Target, a bacterial PqqD family protein (possibly a single domain of it): MLMLSSTVSIKHEEENYMLFDNSNGNIYKINEVSHKILSLCDGENSNENIILSLTNEFDVAKADVKKDFNDLIKILLNKQYIYDNDN

Starting antibody Fv, with the heavy (H:) and light (L:) chains each numbered sequentially: VH: QVQLQQSGPELVKPGVSVKISCKASGYTFTKFKIYWVKQRPGQGLEWIGWIRPSDGGTKYNEKFKGKATLTADTSSSTASMQLSSLTSEDSAVYFCAREFNDGLLYWGQGTSVTVSS VL: DIVLTQSPASLAVSLGQRATISCRASESLYLFGLYLLNWYQQKPGQPPKLLIYRASNLASGIPARFSGSGSRTDFTLTINPVEADDVATYYCQQSLSSSVTFGSGTKLEIK

The predicted pose of the binder on its target:
């Protein structure tokens, strides 16, 4: 199951969503969907459960959510902002 | 002012090991990764690996696993790279560098390693 | 690994003219509205010097005649006008992956 790296923090204040890389001081502005995905990367949610949560919260088609989710997760794994504790 | 000061040149025989140091100053050492880069004479830049000084976490280019070992000493703000079982292919200049905004903004002056029999 | 293909390998440009160097990535370098592609200048006997970060941002202390552009997989470094001090080798580098990679370099000469 996906977990947020201990070197990464996420933050939400009003309309602003941010990701902090504490290993290099980088700050990224992110969108609400990305922030929600990262908030669910806690080792307790399967990929399918995260996708279902997104479809319910944002009232969007599952196929569209699944594509965006898979694209983002691939990049975040490669950058080591998330990891899979089950492999 | 951010500075990375590397150890001096090394002239060594094949089969031994060498340790190159990179002393950081002008910033909080534990807040940034240190990258290591190899450059052979007349050739391009090759990433070796990085170390995260806060917890000692590392990532290596597969080509350098077993060749390079990265360490960091937070008490002296010094990152080090050990190169083992040296051959003529290890003759190069080695750089340490620090990231800023996804780029490598700060670089050490380079350490020349020459392996000769 | 993300492969970066630079072209040309070498280039000769008259003083005062425009130099254009290309870098193509084997996959998109997009993350969070940014493209994580950097450009470096290196002169013999010196460490690399960061020119451009995140595709188009000029690094501190770098003259405005250097610029970066591009998106996804195709990126360009432009030097306009070229000056004698620009004789160097130029490298692109990606930081999208935690395993960073460099392009093979482009040598710029004055003709």
């Amino acid at each position: 199951m996906l977990m947020l790296s201990s070197t990464v923090s996420i933050k939400h204040e009003e309309e602003n969503y941010m990701l902090f890389d504490n290993s290099n001081g980088n700050i990224y502005k992110i969108n609400e969907v990305s922030h929600k995905i990262l908030s669910l990367c806690d080792g307790e949610n399967s990929n399918e459960n995260i996708i279902l949560s997104l479809t319910n919260e944002f009232d969007v088609a599952k196929a569209d959510v699944k594509k965006d989710f898979n694209d983002l997760i691939k990049i975040l794994l490669n950058k080591q902002y998330i990891y899979d504790n089950d492999n | 002012q951010v500075q990375l000061q590397q150890s001096g040149p090394e002239l060594v025989k094949p089969g031994v090991s060498v340790k190159i140091s990179c002393k950081a100053s002008g910033y909080t050492f534990t807040k940034f990764k240190i990258y290591w880069v190899k450059q052979r004479p007349g050739q391009g830049l090759e990433w070796i690996g990085w170390i995260r000084p806060s917890d000692g976490g590392t990532k290596y280019n597969e080509k350098f696993k077993g060749k390079a070992t990265l360490t960091a000493d937070t008490s002296s703000s010094t990152a080090s790279m050990q190169l083992s079982s040296l051959t003529s292919e290890d003759s190069a200049v080695y750089f340490c560098a620090r990231e800023f905004n996804d780029g490598l903004l700060y670089w050490g002056q380079g350490t020349s390693v020459t392996v000769s029999s | 690994d993300i492969v970066l293909t630079q072209s040309p390998a070498s280039l000769a440009v008259s003083l005062g003219q425009r130099a254009t160097i290309s870098c193509r990535a084997s996959e998109s370098l997009y993350l969070f509205g940014l493209y994580l592609l950097n450009w470096y200048q290196q002169k013999p006997g010196q460490p690399p010097k960061l020119l451009i970060y995140r595709a188009s941002n000029l690094a501190s202390g770098i003259p405005a005649r250097f610029s970066g552009s591009g998106s996804r997989t195709d990126f360009t470094l432009t030097i306009n006008p070229v000056e004698a001090d620009d004789v160097a080798t130029y490298y692109c580098q990606q930081s999208l992956s935690s395993s960073v990679t460099f392009g093979s370099g482009t040598k710029l000469e004055i003709k």

All structures and outcomes below came from computation, and no affinity was measured.

## Mutant 1

The predicted outcome for H:K33N was no appreciable change in affinity. In CDR-H1, the lysine had packed against target S23 and formed a main-chain hydrogen bond with it. Asparagine lost the packing but kept the bond, suggesting that the backbone mattered more here than the long, charged side chain. The starting sequence remained the working design.

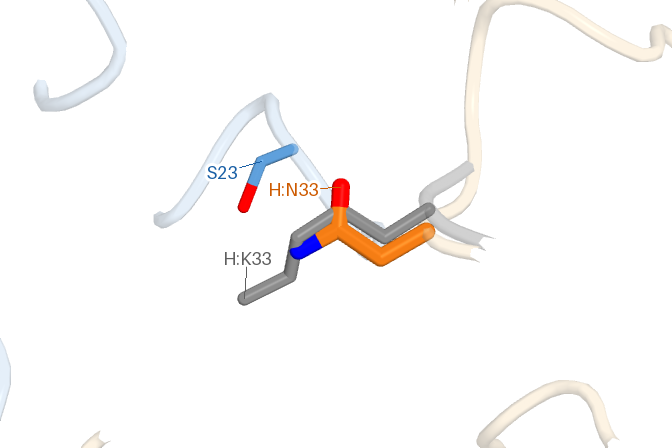
H:K33N beside target S23, with the old side chain in gray, the new one in orange and the target in blue. These views use one predicted model apiece and draw its polar contacts as dashes; the description keeps to bonds found in a majority of the models.

## Mutant 2

Applied together, L:G33D + L:N57S yielded a predicted binder about equivalent to the working design. Neither position, in CDR-L1 and CDR-L2 respectively, made steady contact with the target before or after the swaps. That probably explained why even an added negative charge made little difference. The pair was not retained.

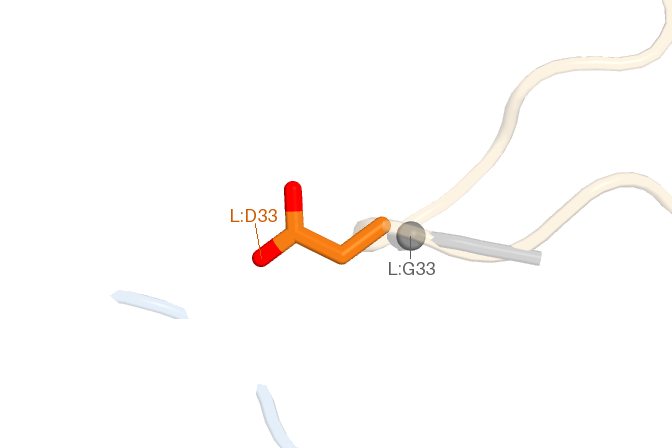
L:G33D, with no target residue near enough to be drawn.

## Mutant 3

For L:S98L, the computed binding outlook was negative. The CDR-L3 serine had hydrogen-bonded to target N78, both main chain to main chain and through a further bond to that residue's backbone, while packing against K79 and Q80. Leucine touched all three residues but made neither bond. The salt bridge from H:D102 to target K79 also disappeared, as did the packing of H:R52 on T7 and of L:L96 on I75. A bulkier side chain without a hydroxyl apparently disturbed the close fit at this helix end, and serine was kept.

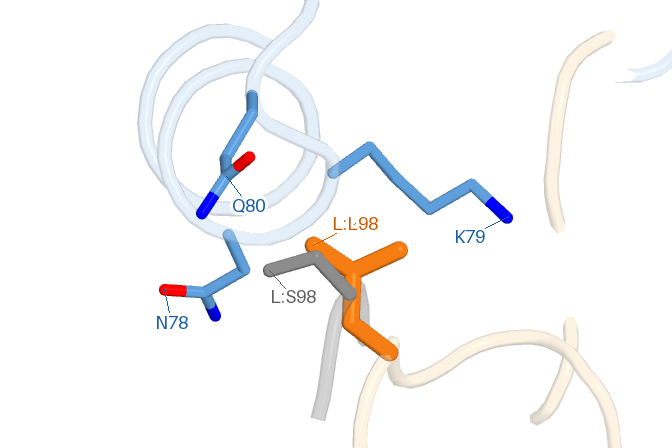
L:S98L with target N78, K79 and Q80.

## Mutant 4

In mutant L:S97D, predicted target binding was enhanced. This CDR-L3 position exchanged a hydrogen bond to target N78 for packing against the same residue, which by itself did not account for the gain. The carboxylate may have suited the positive charge of neighboring target K79, although no salt bridge between them was seen. L:S97D entered the working design.

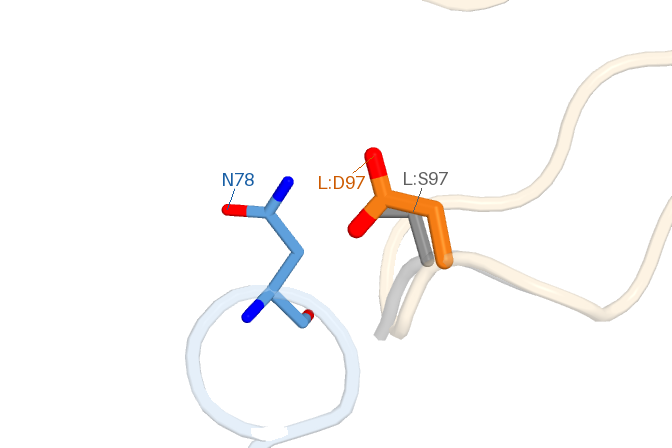
L:S97D beside target N78.

## Mutant 5

In models of the complex, the L:R54Y variant bound far less favorably than the working design. The CDR-L2 arginine had only grazed target N26, I27 and Y28, and tyrosine grazed just N26 and Y28. Meanwhile, H:D102 stopped packing against target Y28. Arginine may have helped to position that acidic CDR-H3 residue, but such faint direct contacts left the size of the loss unexplained. The swap was discarded.

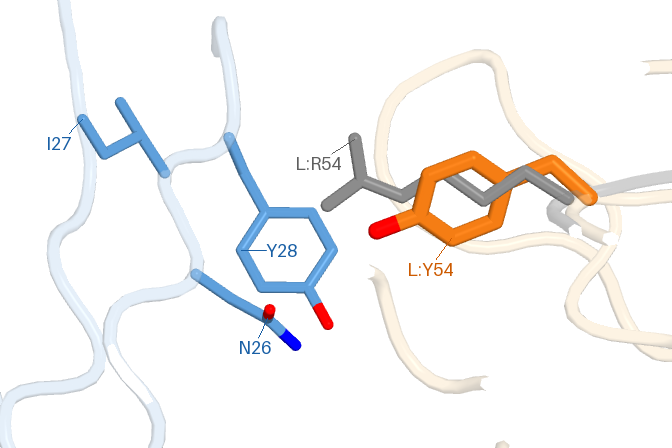
L:R54Y with target N26, I27 and Y28.

## Mutant 6

The predicted outcome for H:N101Q + L:L36F was a gain of affinity. In CDR-H3, glutamine gave up the backbone hydrogen bond that asparagine had made to target N26 and merely brushed that residue. In CDR-L1, phenylalanine packed against target Y28 and K79, which leucine had scarcely reached. Two other CDR-L1 residues gained packing, L:L31 against target L76 and L:F32 against Y81.

A larger ring filling the space beside a tyrosine and the aliphatic stem of a lysine was a plausible source of the gain. Neither swap was tested alone, however, so the credit could not be divided. Both were carried forward.

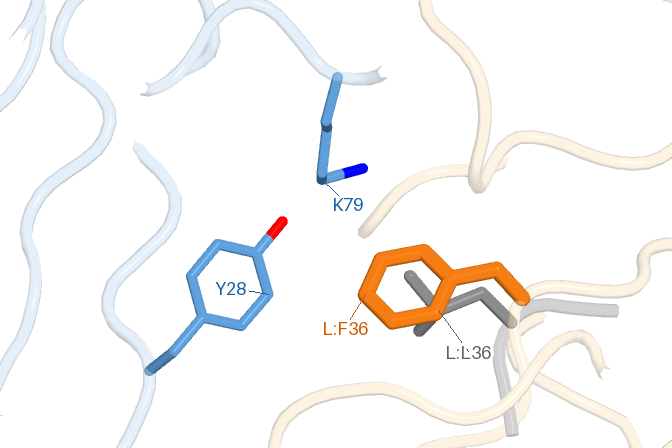
L:L36F with target Y28 and K79.

## Mutant 7

Applied to the working design, H:F32R yielded a binder predicted to be looser. The CDR-H1 phenylalanine had packed against target N24. Arginine preserved that contact and added a hydrogen bond to the N24 backbone, so the contacts alone did not explain the decline. The new bond may not have repaid the cost of desolvating and immobilizing a flexible, charged side chain. Phenylalanine stayed.

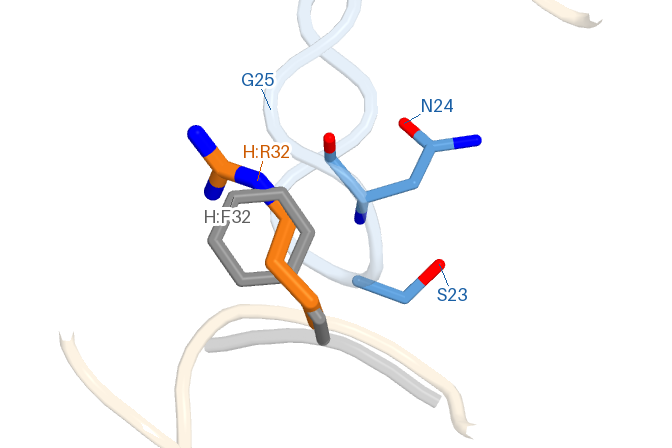
H:F32R with target S23, N24 and G25.

## Mutant 8

For H:R52E + L:S95E, the computed binding outlook was strongly negative, and the antibody could no longer be placed reliably on the target. In the working design, H:R52 of CDR-H2 had packed against target T7, and L:S95 of CDR-L3 had made a backbone hydrogen bond to K79. Reversing the charge at the first site or lengthening the small side chain at the second could each have been disruptive. Their effects could not be separated, and both were dropped.

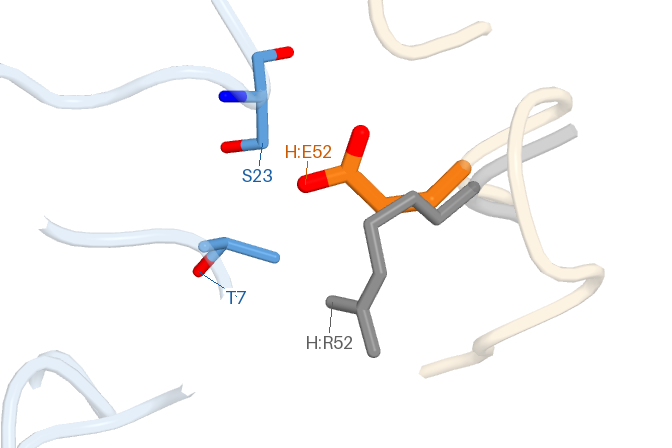
H:R52E with target T7 and S23, with the variant overlaid on the earlier design's pose.

## Mutant 9

In mutant H:K33V, predicted target binding was essentially preserved. Valine kept both the main-chain hydrogen bond to target S23 and the packing against it, while H:E99 gained a hydrogen bond to N26. Lysine, asparagine and valine had thus performed similarly here, consistent with a position that acted mainly through its backbone. The working design kept its lysine.

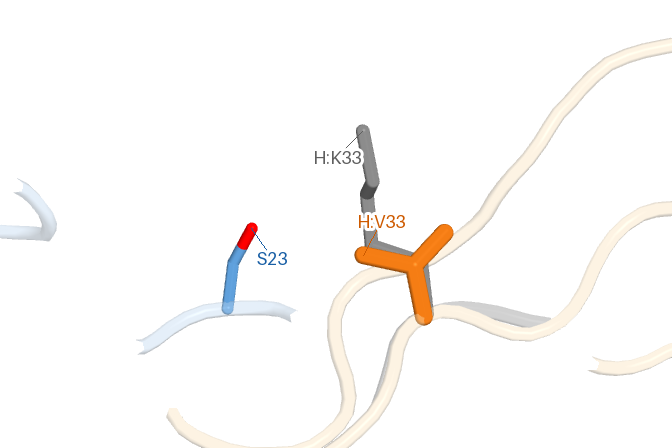
H:K33V beside target S23.

## Mutant 10

When modelled with the target, the L:L96Y variant bound much less favorably than the working design. Like leucine, tyrosine at this CDR-L3 position packed against target I75 and made a backbone hydrogen bond to K79. Elsewhere, H:E99 gained a bond to target N26, but L:L31 lost its packing against L76. The larger ring may have eased CDR-L1 away from the helix, although these modest changes did not fully explain so large a drop. Leucine was retained.

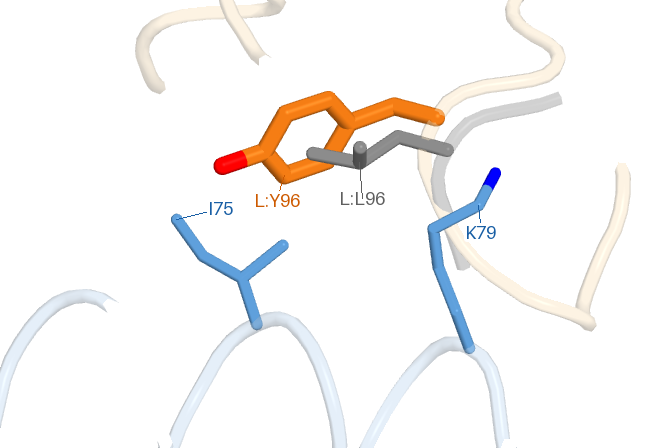
L:L96Y with target I75 and K79.

## Mutant 11

The predicted outcome for L:L31F was a large loss of affinity. The CDR-L1 leucine had nestled against target I75, L76 and K79, whereas the phenylalanine variant gave no dependable pose. Both side chains are hydrophobic, so the likelier problem was shape, with a rigid ring fitting poorly where a branched aliphatic group had sat against the helix. The working design was unchanged.

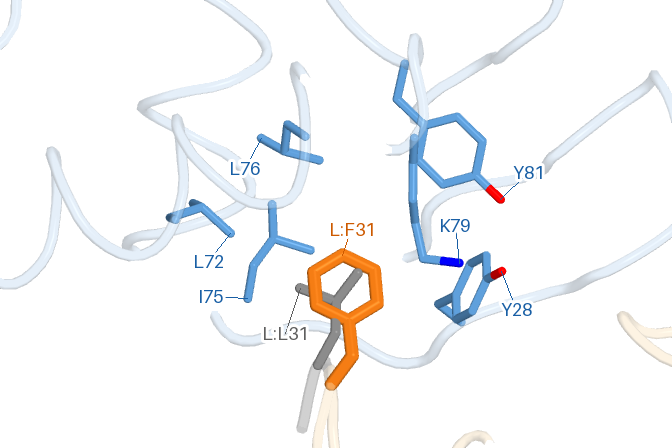
L:L31F with target Y28, L72, I75, L76, K79 and Y81.

## Mutant 12

Introducing H:Q101H yielded a binder predicted to be far looser, with no well-defined placement on the target. The glutamine had only lightly touched target N26, so lost contacts offered little explanation. Asparagine and glutamine had both been accommodated here, and a stiffer imidazole may have altered CDR-H3, which also carried the hydrogen-bonding residues H:E99 and H:D102. Glutamine remained.

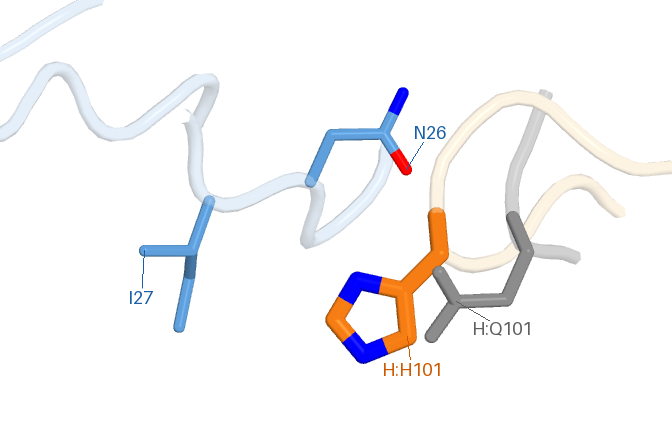
H:Q101H with target N26 and I27.

## Mutant 13

For H:R52F, the computed binding outlook was positive. In the working design, the CDR-H2 arginine packed only against target T7, whereas phenylalanine reached both T7 and S23. A neutral ring probably covered these small loop residues at a lower desolvation cost. H:E99 also gained its hydrogen bond to target N26, but that bond had accompanied both an unchanged and a much poorer outcome, making it a weak explanation. H:R52F joined the working design.

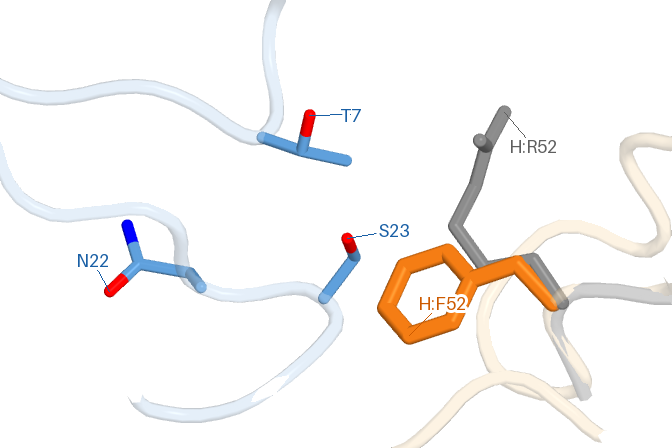
H:R52F with target T7, N22 and S23.

## Mutant 14

In mutant L:E27F + L:F36Y, predicted target binding was sharply diminished, and the pose became uncertain. Within CDR-L1, L:E27 had made no steady target contact, while L:F36 had packed against Y28 and K79. An added hydroxyl may have crowded that contact, or the new ring at L:27 may have reshaped the loop. The mutant could not distinguish these possibilities, and neither swap was kept.

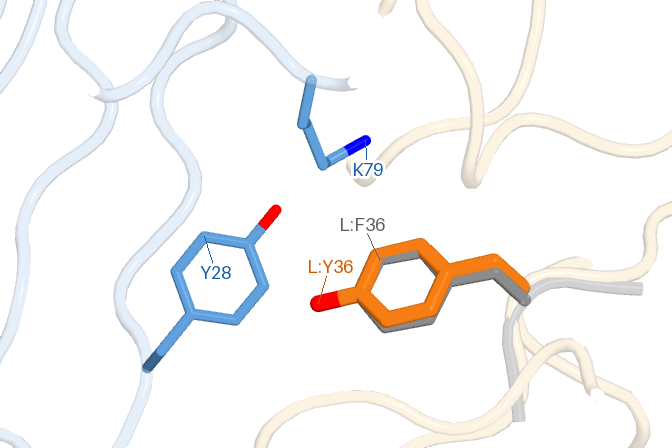
L:F36Y with target Y28 and K79.

## Mutant 15

In the computed complex, the H:F52D + L:F32E variant bound far less favorably than the working design and lacked a reliable pose. H:F52 had covered target T7 and S23, and L:F32 of CDR-L1 had packed against L19, Y28, I30 and Y81. Both rings were replaced by carboxylates. A charge would be expected to suit the largely hydrophobic patch around L:F32 especially poorly, but neither swap was isolated. Both were rejected.

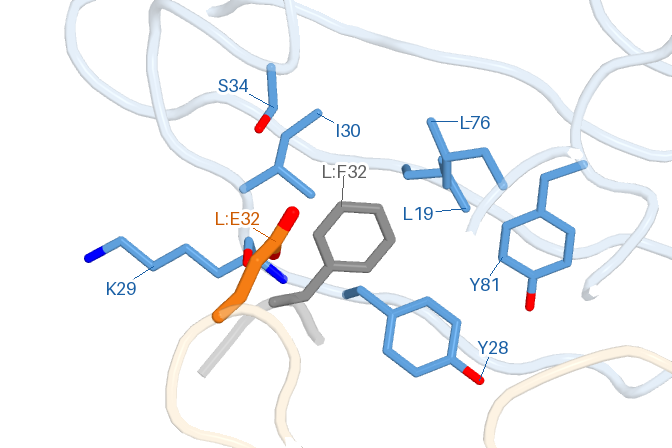
L:F32E with target L19, Y28, K29, I30, S34, L76 and Y81, with the variant overlaid on the earlier design's pose.

## Resulting design and target preferences

The best design was mutant 13, which carried H:R52F + H:N101Q + L:L36F + L:S97D. It was predicted to bind far better than the starting antibody, with a confidently modelled interface.

Its sequence: VH: QVQLQQSGPELVKPGVSVKISCKASGYTFTKFKIYWVKQRPGQGLEWIGWIFPSDGGTKYNEKFKGKATLTADTSSSTASMQLSSLTSEDSAVYFCAREFQDGLLYWGQGTSVTVSS VL: DIVLTQSPASLAVSLGQRATISCRASESLYLFGLYFLNWYQQKPGQPPKLLIYRASNLASGIPARFSGSGSRTDFTLTINPVEADDVATYYCQQSLDSSVTFGSGTKLEIK

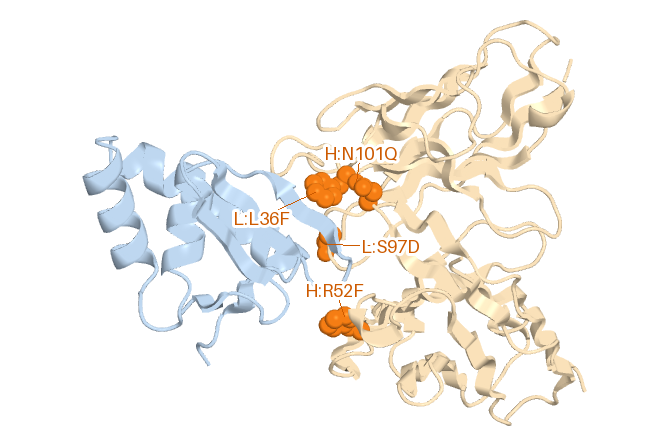
The whole final complex, with the target in pale blue, the binder in pale orange and the side chains that differ from the start as orange spheres.

The predictions favored a closely fitted hydrophobic core in the light chain. L:F32 lay against target L19, Y28, I30 and Y81, with L:L34 also on Y28 and L:F36 on Y28 and K79. The target helix bearing I75 preferred leucine to an aromatic ring at both L:31 and L:96. Around target N78 and K79, the models favored aspartate at L:97 and a small, hydrogen-bonding serine at L:98, alongside backbone bonds from L:95 and L:96.

On the heavy chain, phenylalanine was favored over arginine at both H:32 and H:52, facing target N24 and the T7 and S23 pair respectively. The acidic H:E99 and H:D102, neither of which was varied, supplied hydrogen bonds to target N24, N26 and Y28. H:33 tolerated each side chain tried, with its backbone bond to S23 intact.

The predictions argued against tyrosine in place of L:R54 and histidine at H:101, despite the faint contacts at those positions. Acidic residues at H:52, L:32 and L:95, and the L:E27F + L:F36Y combination, were also disfavored, though only as tested in pairs.